# Reshaping a minibinder against a four helix bundle protein

Our target is a four helix bundle protein from Bacteroidota.

Target sequence: MAKVERFEDLKIYQQAISIAIDIYKMFAEGNVKIDYGTRDQMQRAAMSISNNIAEGFEYDNNADFIRFLKYAKGSAGELRNQLYVLKELKMIDDAYYQNKYDELIQLSRQLAAFSKYLKNRQPNNN

Starting binder sequence: MRLIMYAGDRRAEAIAEEDGDNIVVTITIEDGDKTSTIILTAPKDEAEDKEEIVNYVAVIFEVGGMNADELAEEITEYTKYKLVSLEKN

Computed backbone of the complex, before any changes:
């Protein structure tokens, strides 16, 4: 089962980290000026994706990992929603929004596919 | 829909396309000198969509470390896709 020995080697984790770094840079280096509460919420949502992947992996069983992958997928959706709001407020341009949208959708699809893979490899849940 | 994926020195490409009422998935696996091609099909209204299936292929190739025989077996066991051909060169 464990062909991957560390969560750092998972592509879903690496992509989640890349997205989180982009969100932190967006606020640190970009022209996005918004209240601290909203900034804090978006940065937390971005970090939660990778945090949930890492935590789920470390429980070292498929059922827990599947549950935390669902949480990671939820956080990816939360961030996608927040980016849409920033786009509608014209705080980020359409090209940046579309790029993050595509990355988050792809990550969400990979999280779902990974959950399916793990489910197919766990004993019957009875 | 098209994804390119890597597992060590192995490379694969999964392409999912609509062909009439079906989705046809073509998976090409390159492992050194060896190339394998898997073709699968399913009714588009009853099966995993193009994005779902290519992402599942990516996970089982990259994380599962599956070869062509194992990929074909996994996909037919756990999805609505059925094997059309498996060719090794």
């Amino acid at each position: 089962m464990a062909k991957v020995e560390r969560f750092e080697d998972l592509k879903i984790y690496q992509q989640a980290i890349s997205i989180a770094i982009d969100i932190y840079k967006m606020f640190a280096e970009g022209n996005v000026k918004i209240d601290y509460g909203t900034r804090d919420q978006m940065q937390r949502a971005a970090m939660s994706i990778s945090n949930n992947i890492a935590e789920g992996f470390e429980y070292d069983n498929n059922a827990d990992f599947i549950r935390f992958l669902k949480y990671a997928k939820g956080s990816a959706g939360e961030l996608r929603n927040q980016l849409y709001v920033l786009k509608e407020l014209k705080m980020i341009d359409d090209a940046y929004y579309q790029n993050k949208y595509d990355e988050l959708i792809q990550l969400s699809r990979q999280l779902a596919a990974f959950s399916k893979y793990l489910k197919n490899r766990q004993p019957n849940n009875n | 829909m098209r994804l390119i994926m890597y597992a060590g020195d192995r490379r694969a490409e999964a392409i999912a396309e609509e062909d009439g009422d079906n989705i046809v998935v073509t998976i090409t696996i390159e492992d050194g000198d060896k190339t394998s091609t898997i073709i699968l099909t399913a009714p588009k209204d009853e099966a995993e969509d193009k994005e779902e299936i290519v992402n599942y292929v990516a996970v089982i190739f990259e994380v599962g470390g599956m070869n062509a025989d194992e990929l074909a077996e996994e996909i037919t066991e756990y999805t609505k896709y059925k094997l059309v051909s498996l060719e090794k060169n």

Every structure and every change in binding we discuss comes from computation, and none has been measured.

## The binder's helices and strands

We begin with V59A+I60F+E74R. Owing to these mutations, the complex is predicted to weaken greatly. In the binder's first helix, Val59 sits against the target's Ala113, Phe114 and Tyr117, and Ile60 leans on that same tyrosine. In its second helix, Glu74 forms a salt bridge with target Arg121. The mutant cannot be placed reliably on the target, so we can only infer the cause: alanine may leave a hollow, phenylalanine may crowd the tyrosine, and arginine would face another positive charge. The starting sequence remains our working design.

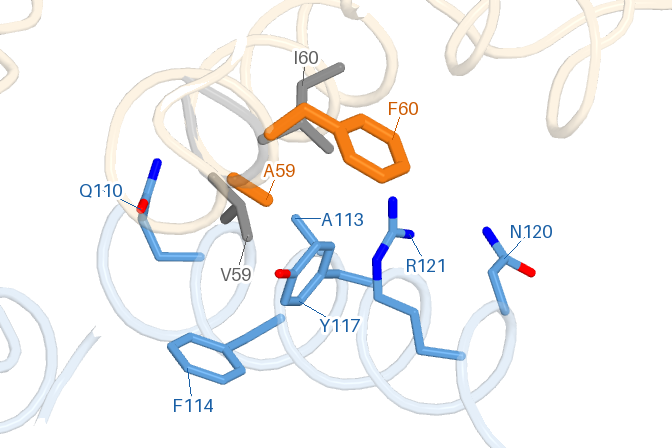
V59A+I60F laid onto the earlier design's pose near target Ala113, Phe114 and Tyr117, with old side chains gray, new ones orange and target residues blue. Dashes in these pictures mark polar contacts in a single prediction; the text counts only contacts that most of the models share.

Next comes R2K+T26I+V57T. The complex formed by the target and this mutant is likely about as tight as with the working design. Binder positions 2 and 26 lie in strands and position 57 in the first helix, and none keeps up a contact with the target before or after, which probably explains the indifference. We leave these mutations behind.

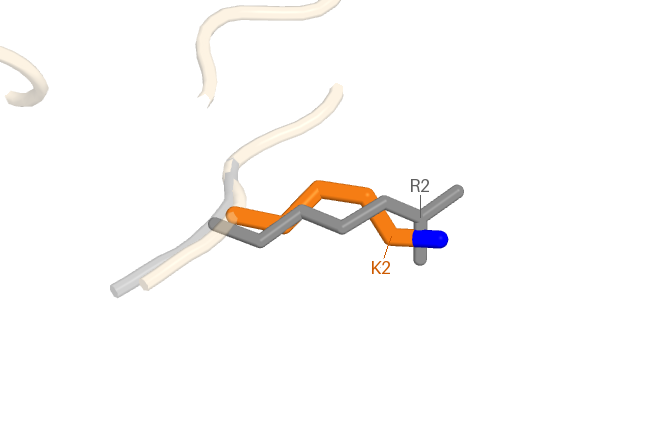
R2K, with no target residue close enough to be drawn.

If the binder takes on Y6F+E48R+E74R, its engagement with the target will likely be severely impaired. Binder Tyr6, in the first strand, only grazes target Lys11, and Glu48, in a binder loop, only grazes target Lys116. No dependable binding arrangement emerges for the mutant. Both new arginines replace acids near positive target residues, so repulsion is a reasonable suspect, especially where Glu74 paired with target Arg121.

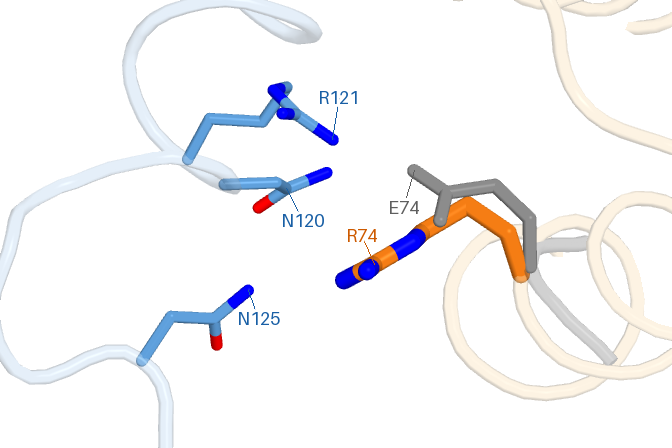
E74R with target Asn120, Arg121 and Asn125.

Following E52D+M66E+T79Q, the modelled complex is less stable. On paper it looks attractive: Asp52 in the binder's first helix and Glu66 in a loop turn glancing contacts into salt bridges with target Arg109 and Arg121, respectively, while loop position 79 stays peripheral. But binder Tyr78 loses its backbone hydrogen bond to target Lys116. Salt bridges must compete with water, and these may not repay that loss.

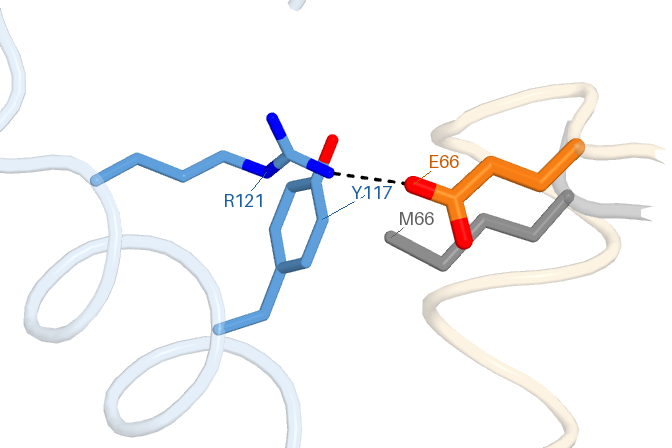
M66E with target Tyr117 and Arg121.

L3I+V59A+E74N is worth a look, because it sharply impairs predicted binding. Binder Leu3, in the first strand, merely brushes target Gln106 and Gln110. The other mutations trim the valine that rests on the target's hydrophobic patch and remove the charge facing target Arg121. Either could be why the mutant has no convincing position on the target, and we cannot separate them.

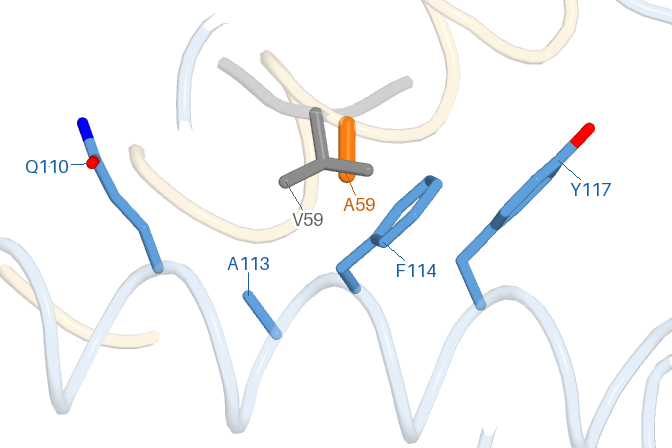
V59A with target Gln110, Ala113, Phe114 and Tyr117.

The predicted interface after Y56T+G64T+E74Q is plausibly far less stable. Tyr56, in the binder's first helix, lies against target Lys116 and Tyr117 and hydrogen bonds to Asn120, a reach that threonine lacks. Binder Gly64, later in that helix, skims target Lys3 and Tyr117, and glutamine at binder position 74 keeps glutamate's length without its charge. With no trustworthy structure for this complex, lost packing and lost attraction remain inferences.

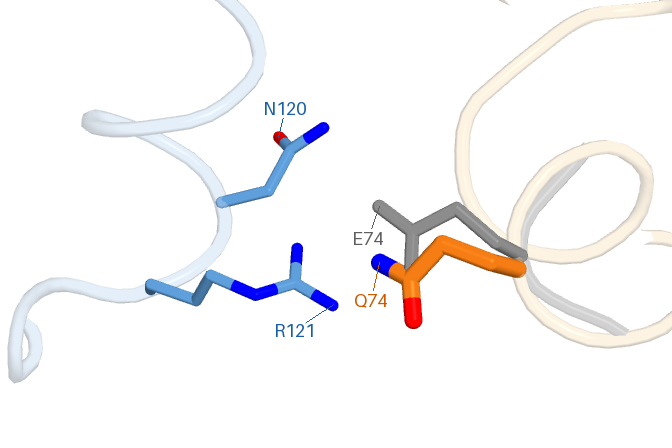
E74Q laid onto the earlier design's pose, with target Asn120 and Arg121.

## Around the target's Lys116 and Tyr117

Now take E18D+V57T+I60A. Owing to these mutations, the complex is predicted to strengthen. Binder positions 18, in the second strand, and 57 make no lasting target contact before or after. Ala60 still rests on target Tyr117, as isoleucine did, and binder Asn55 actually gives up its hydrogen bond to target Gln110, so the contacts offer no obvious explanation. Perhaps a smaller residue at 60 lets the helix settle more comfortably, but nothing isolates it. We carry all three mutations forward as the working design.

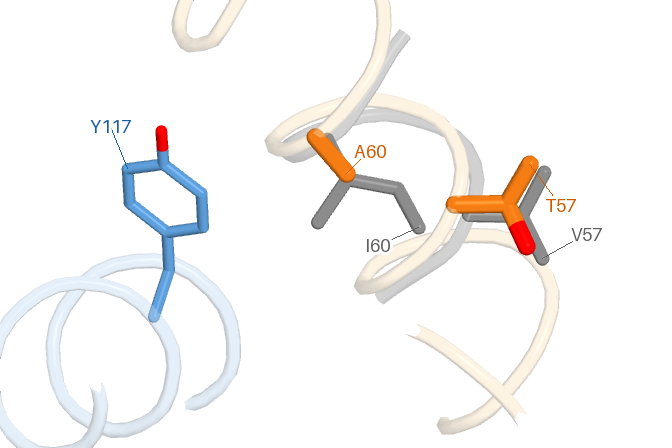
I60A+V57T with target Tyr117.

The complex formed by the target and the binder bearing E48Y+E74D is likely much looser than with this working design. Binder Glu48 now has a salt bridge to target Lys116, which tyrosine trades for simple packing. Binder Asp74 still pairs with target Arg121, but other contacts shift. Although binder Glu52 picks up target Lys116, binder Tyr56 and Tyr78 lose their hold on that lysine, and Asn55 loses its hydrogen bond to target Gln106. The shorter acid or the new ring may be pulling the interface out of alignment.

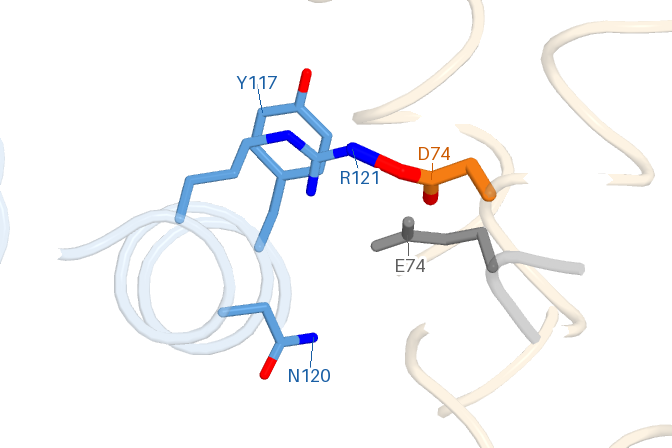
E74D with target Tyr117, Asn120 and Arg121.

If the binder takes on Y56F+V63D+Y78W, its engagement will likely be greatly impaired. Phe56 keeps the ring packing but has no hydroxyl to offer target Asn120. Trp78, in the binder's second helix, still touches that asparagine but lacks the backbone hydrogen bond to target Lys116. In the first helix, Asp63 gains a hydrogen bond to the backbone of target Lys11, yet puts a charge against target Leu10 and Phe114, where valine gave the phenylalanine a nonpolar partner. Shielding that charge from water may add to the cost of the missing bonds.

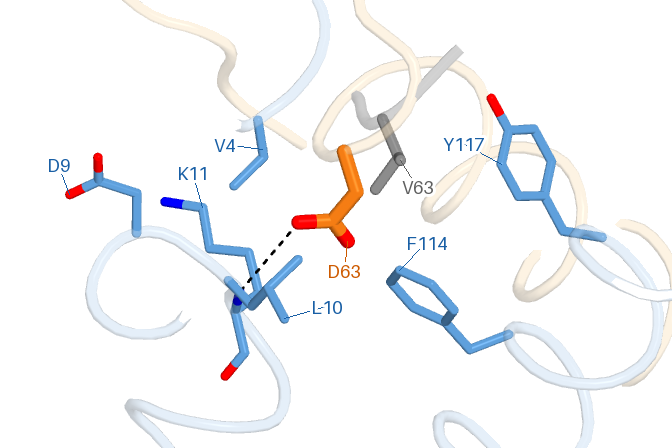
V63D with target Val4, Leu10, Lys11 and Phe114.

Following Y56L+Y78Q, the complex is computed to be far less stable. In the working design, both binder tyrosines engage target Lys116 and Asn120. Leucine keeps some hydrophobic character and glutamine can hydrogen bond, but neither supplies a broad, flat ring. That may be why the mutant finds no clear place to sit.

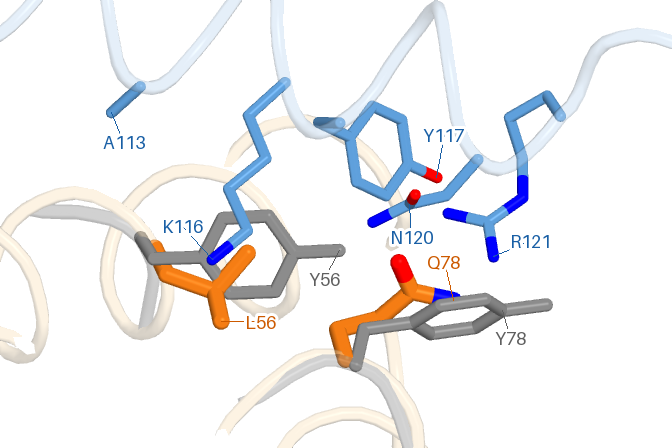
Y56L+Y78Q laid onto the earlier design's pose, with target Lys116, Tyr117 and Asn120.

E48W+Y56Q+T79Q deserves a look, because it badly impairs expected binding. Tryptophan cannot keep binder Glu48's salt bridge with target Lys116, and glutamine removes the ring that binder Tyr56 lays against the same lysine. Binder Thr79 has little contact to lose. The mutant's placement is uncertain, but the first two mutations look like the more probable causes.

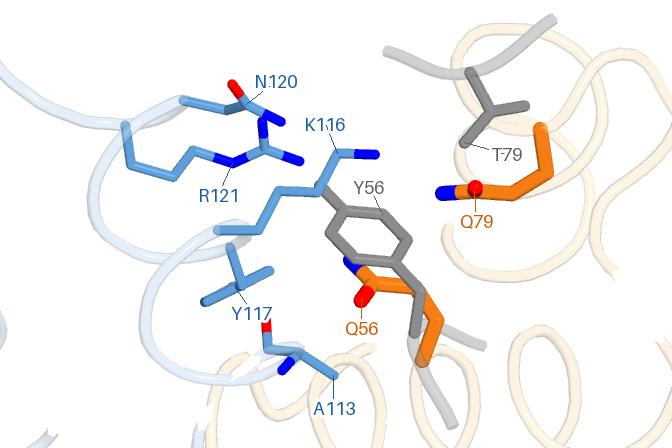
Y56Q+T79Q with target Lys116, Tyr117 and Asn120.

## The edges of the interface

The interface after R2K+L3K is, by prediction, plausibly more stable. Both positions lie in the binder's first strand, and neither holds a regular target contact in the working design. Afterwards, binder Lys2 still has none, binder Lys3 just reaches target Gln110, and binder Asn55 loses its hydrogen bond to target Gln106. These contacts do not account for the gain. R2K appeared earlier in a neutral mutant, which points tentatively to L3K, though the background differed. Both mutations join the working design.

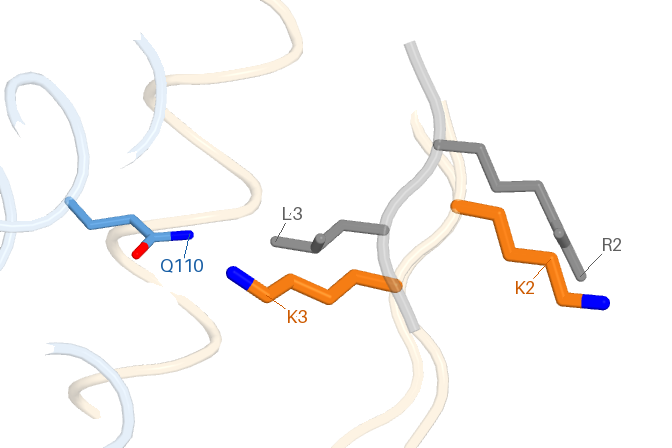
L3K+R2K with target Gln110.

Owing to E62Q+G64Y, the modelled complex weakens greatly. Binder Glu62, late in the first helix, began with a salt bridge to target Lys11, but in the working design it only skirts that residue, as does the glutamine. Binder Tyr64 adds packing against target Tyr117, while Tyr78 loses its backbone hydrogen bond to target Lys116. A large ring in place of glycine may wedge the partners apart, although the lost negative charge could also matter.

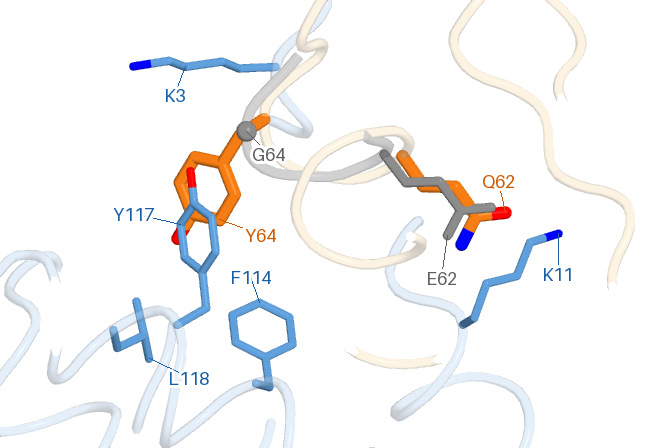
G64Y+E62Q with target Lys3, Lys11, Phe114 and Tyr117.

## From the target's Arg109 to Arg121

The complex with the binder bearing D49S+Y56W+E74D is likely far looser than with the working design. Serine removes the charge by which Asp49, in a binder loop, pairs with target Arg109. Tryptophan is bulkier than binder Tyr56 and lacks its hydroxyl, and aspartate shortens the reach toward target Arg121. Any of these could contribute, and we have no reliable arrangement of the mutant to decide among them.

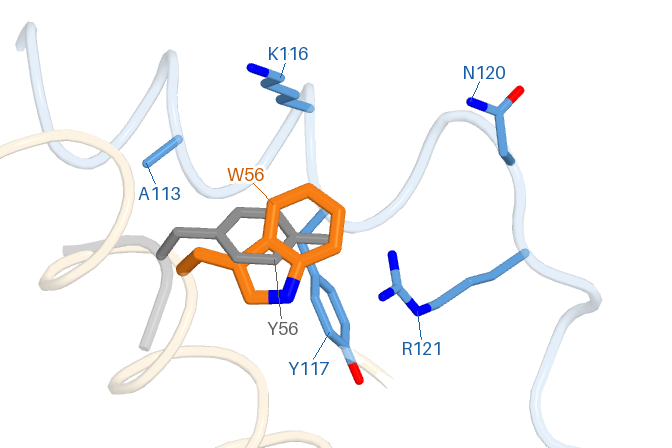
Y56W with target Ala113, Lys116, Tyr117 and Asn120.

If the binder takes on E52V+Y78D, its engagement will likely suffer heavily. In the working design, binder Glu52 forms a salt bridge with target Arg109, which valine cannot do. Aspartate replaces the ring lying on target Asn120 with a short, strongly hydrated side chain. The mutant's position is again unresolved, perhaps because both contacts go at once.

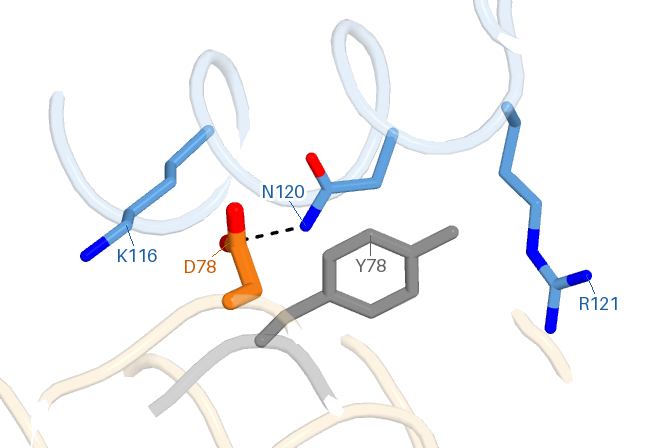
Y78D with target Lys116, Asn120 and Arg121.

Following N55D+G65N+Y78N, the predicted complex is much less stable. Binder position 55 stays in light contact with target Arg109, Gln110 and Ala113, and Asn65, in a binder loop, gains packing against target Met1. Binder Asn78 still meets target Asn120, but its backbone hydrogen bond to Lys116 is gone, as is binder Asp49's salt bridge with target Arg109. Those losses appear to outweigh the new contact.

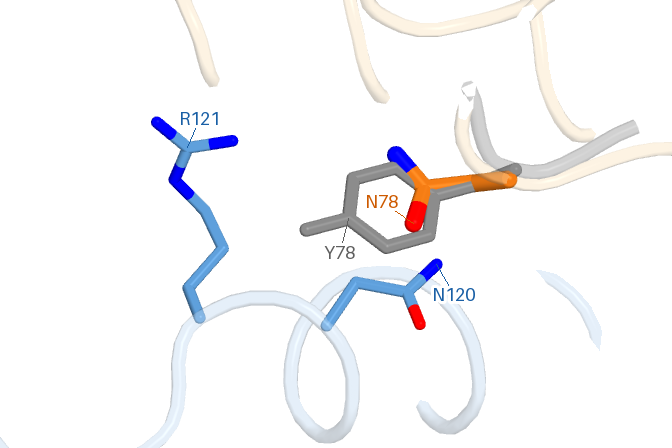
Y78N with target Asn120 and Arg121.

D49H+Y78K is worth a look, because it strongly impairs computed binding. Binder His49 no longer holds target Arg109. Binder Lys78 lies against target Asn120 and hydrogen bonds to its backbone, but loses the bond to target Lys116 and brings a positive charge close to Arg121. We seem to be removing attraction at one arginine while adding repulsion at the other, and the working design stays as it is.

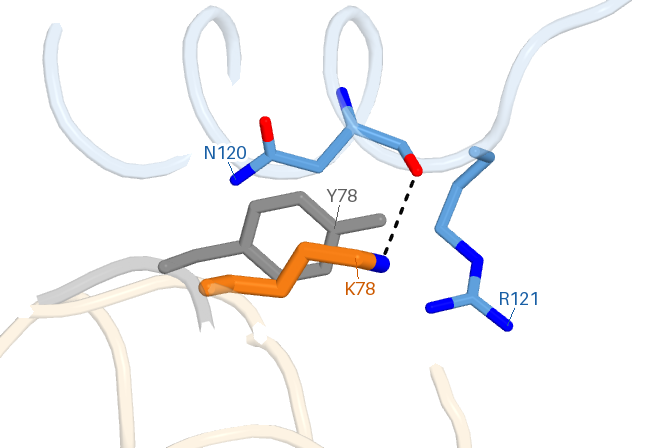
Y78K with target Asn120 and Arg121.

## The whole interface

The best design overall carries R2K+L3K+E18D+V57T+I60A, and it is predicted to bind far better than the start, with a confidently modelled interface.

Final binder sequence: MKKIMYAGDRRAEAIAEDDGDNIVVTITIEDGDKTSTIILTAPKDEAEDKEEIVNYTAVAFEVGGMNADELAEEITEYTKYKLVSLEKN

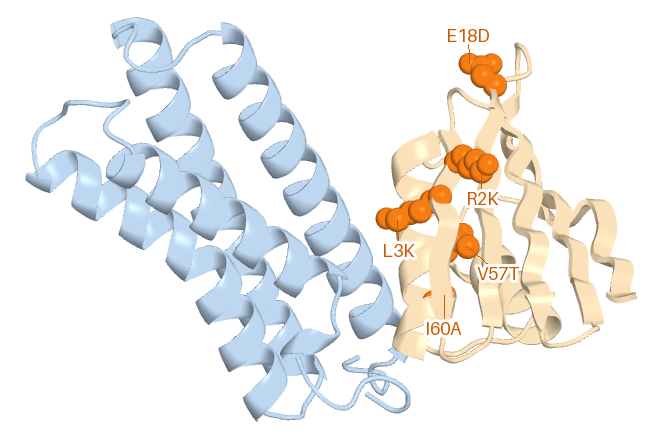
The whole final complex, with the target pale blue, the binder pale orange and side chains that differ from the start as orange spheres.

So what does this target want? The predictions favor compact, nonpolar side chains on the binder's first helix: Val59 against target Ala113, Phe114 and Tyr117, Ala60 against Tyr117, and Val63 against Met1, Val4 and Phe114. They also favor tyrosine at binder positions 56 and 78, both engaging target Lys116 and Asn120. Around these, they favor binder acids facing the target's positive charges: Glu48 for Lys116, Glu74 for Arg121, and Asp49, Glu51 and Glu52 for Arg109.

Because the mutations come in groups, each preference is an inference. Still, every mutant that replaces binder Tyr56, Val59, Glu74 or Tyr78 is predicted to bind far worse, even with a close chemical relative. The predictions also caution against a charge at binder position 63, bulk at 64, and positive side chains near target Arg121. They favor keeping the central contacts intact, including the backbone hydrogen bond from binder Tyr78 to target Lys116, over adding new ones at their expense.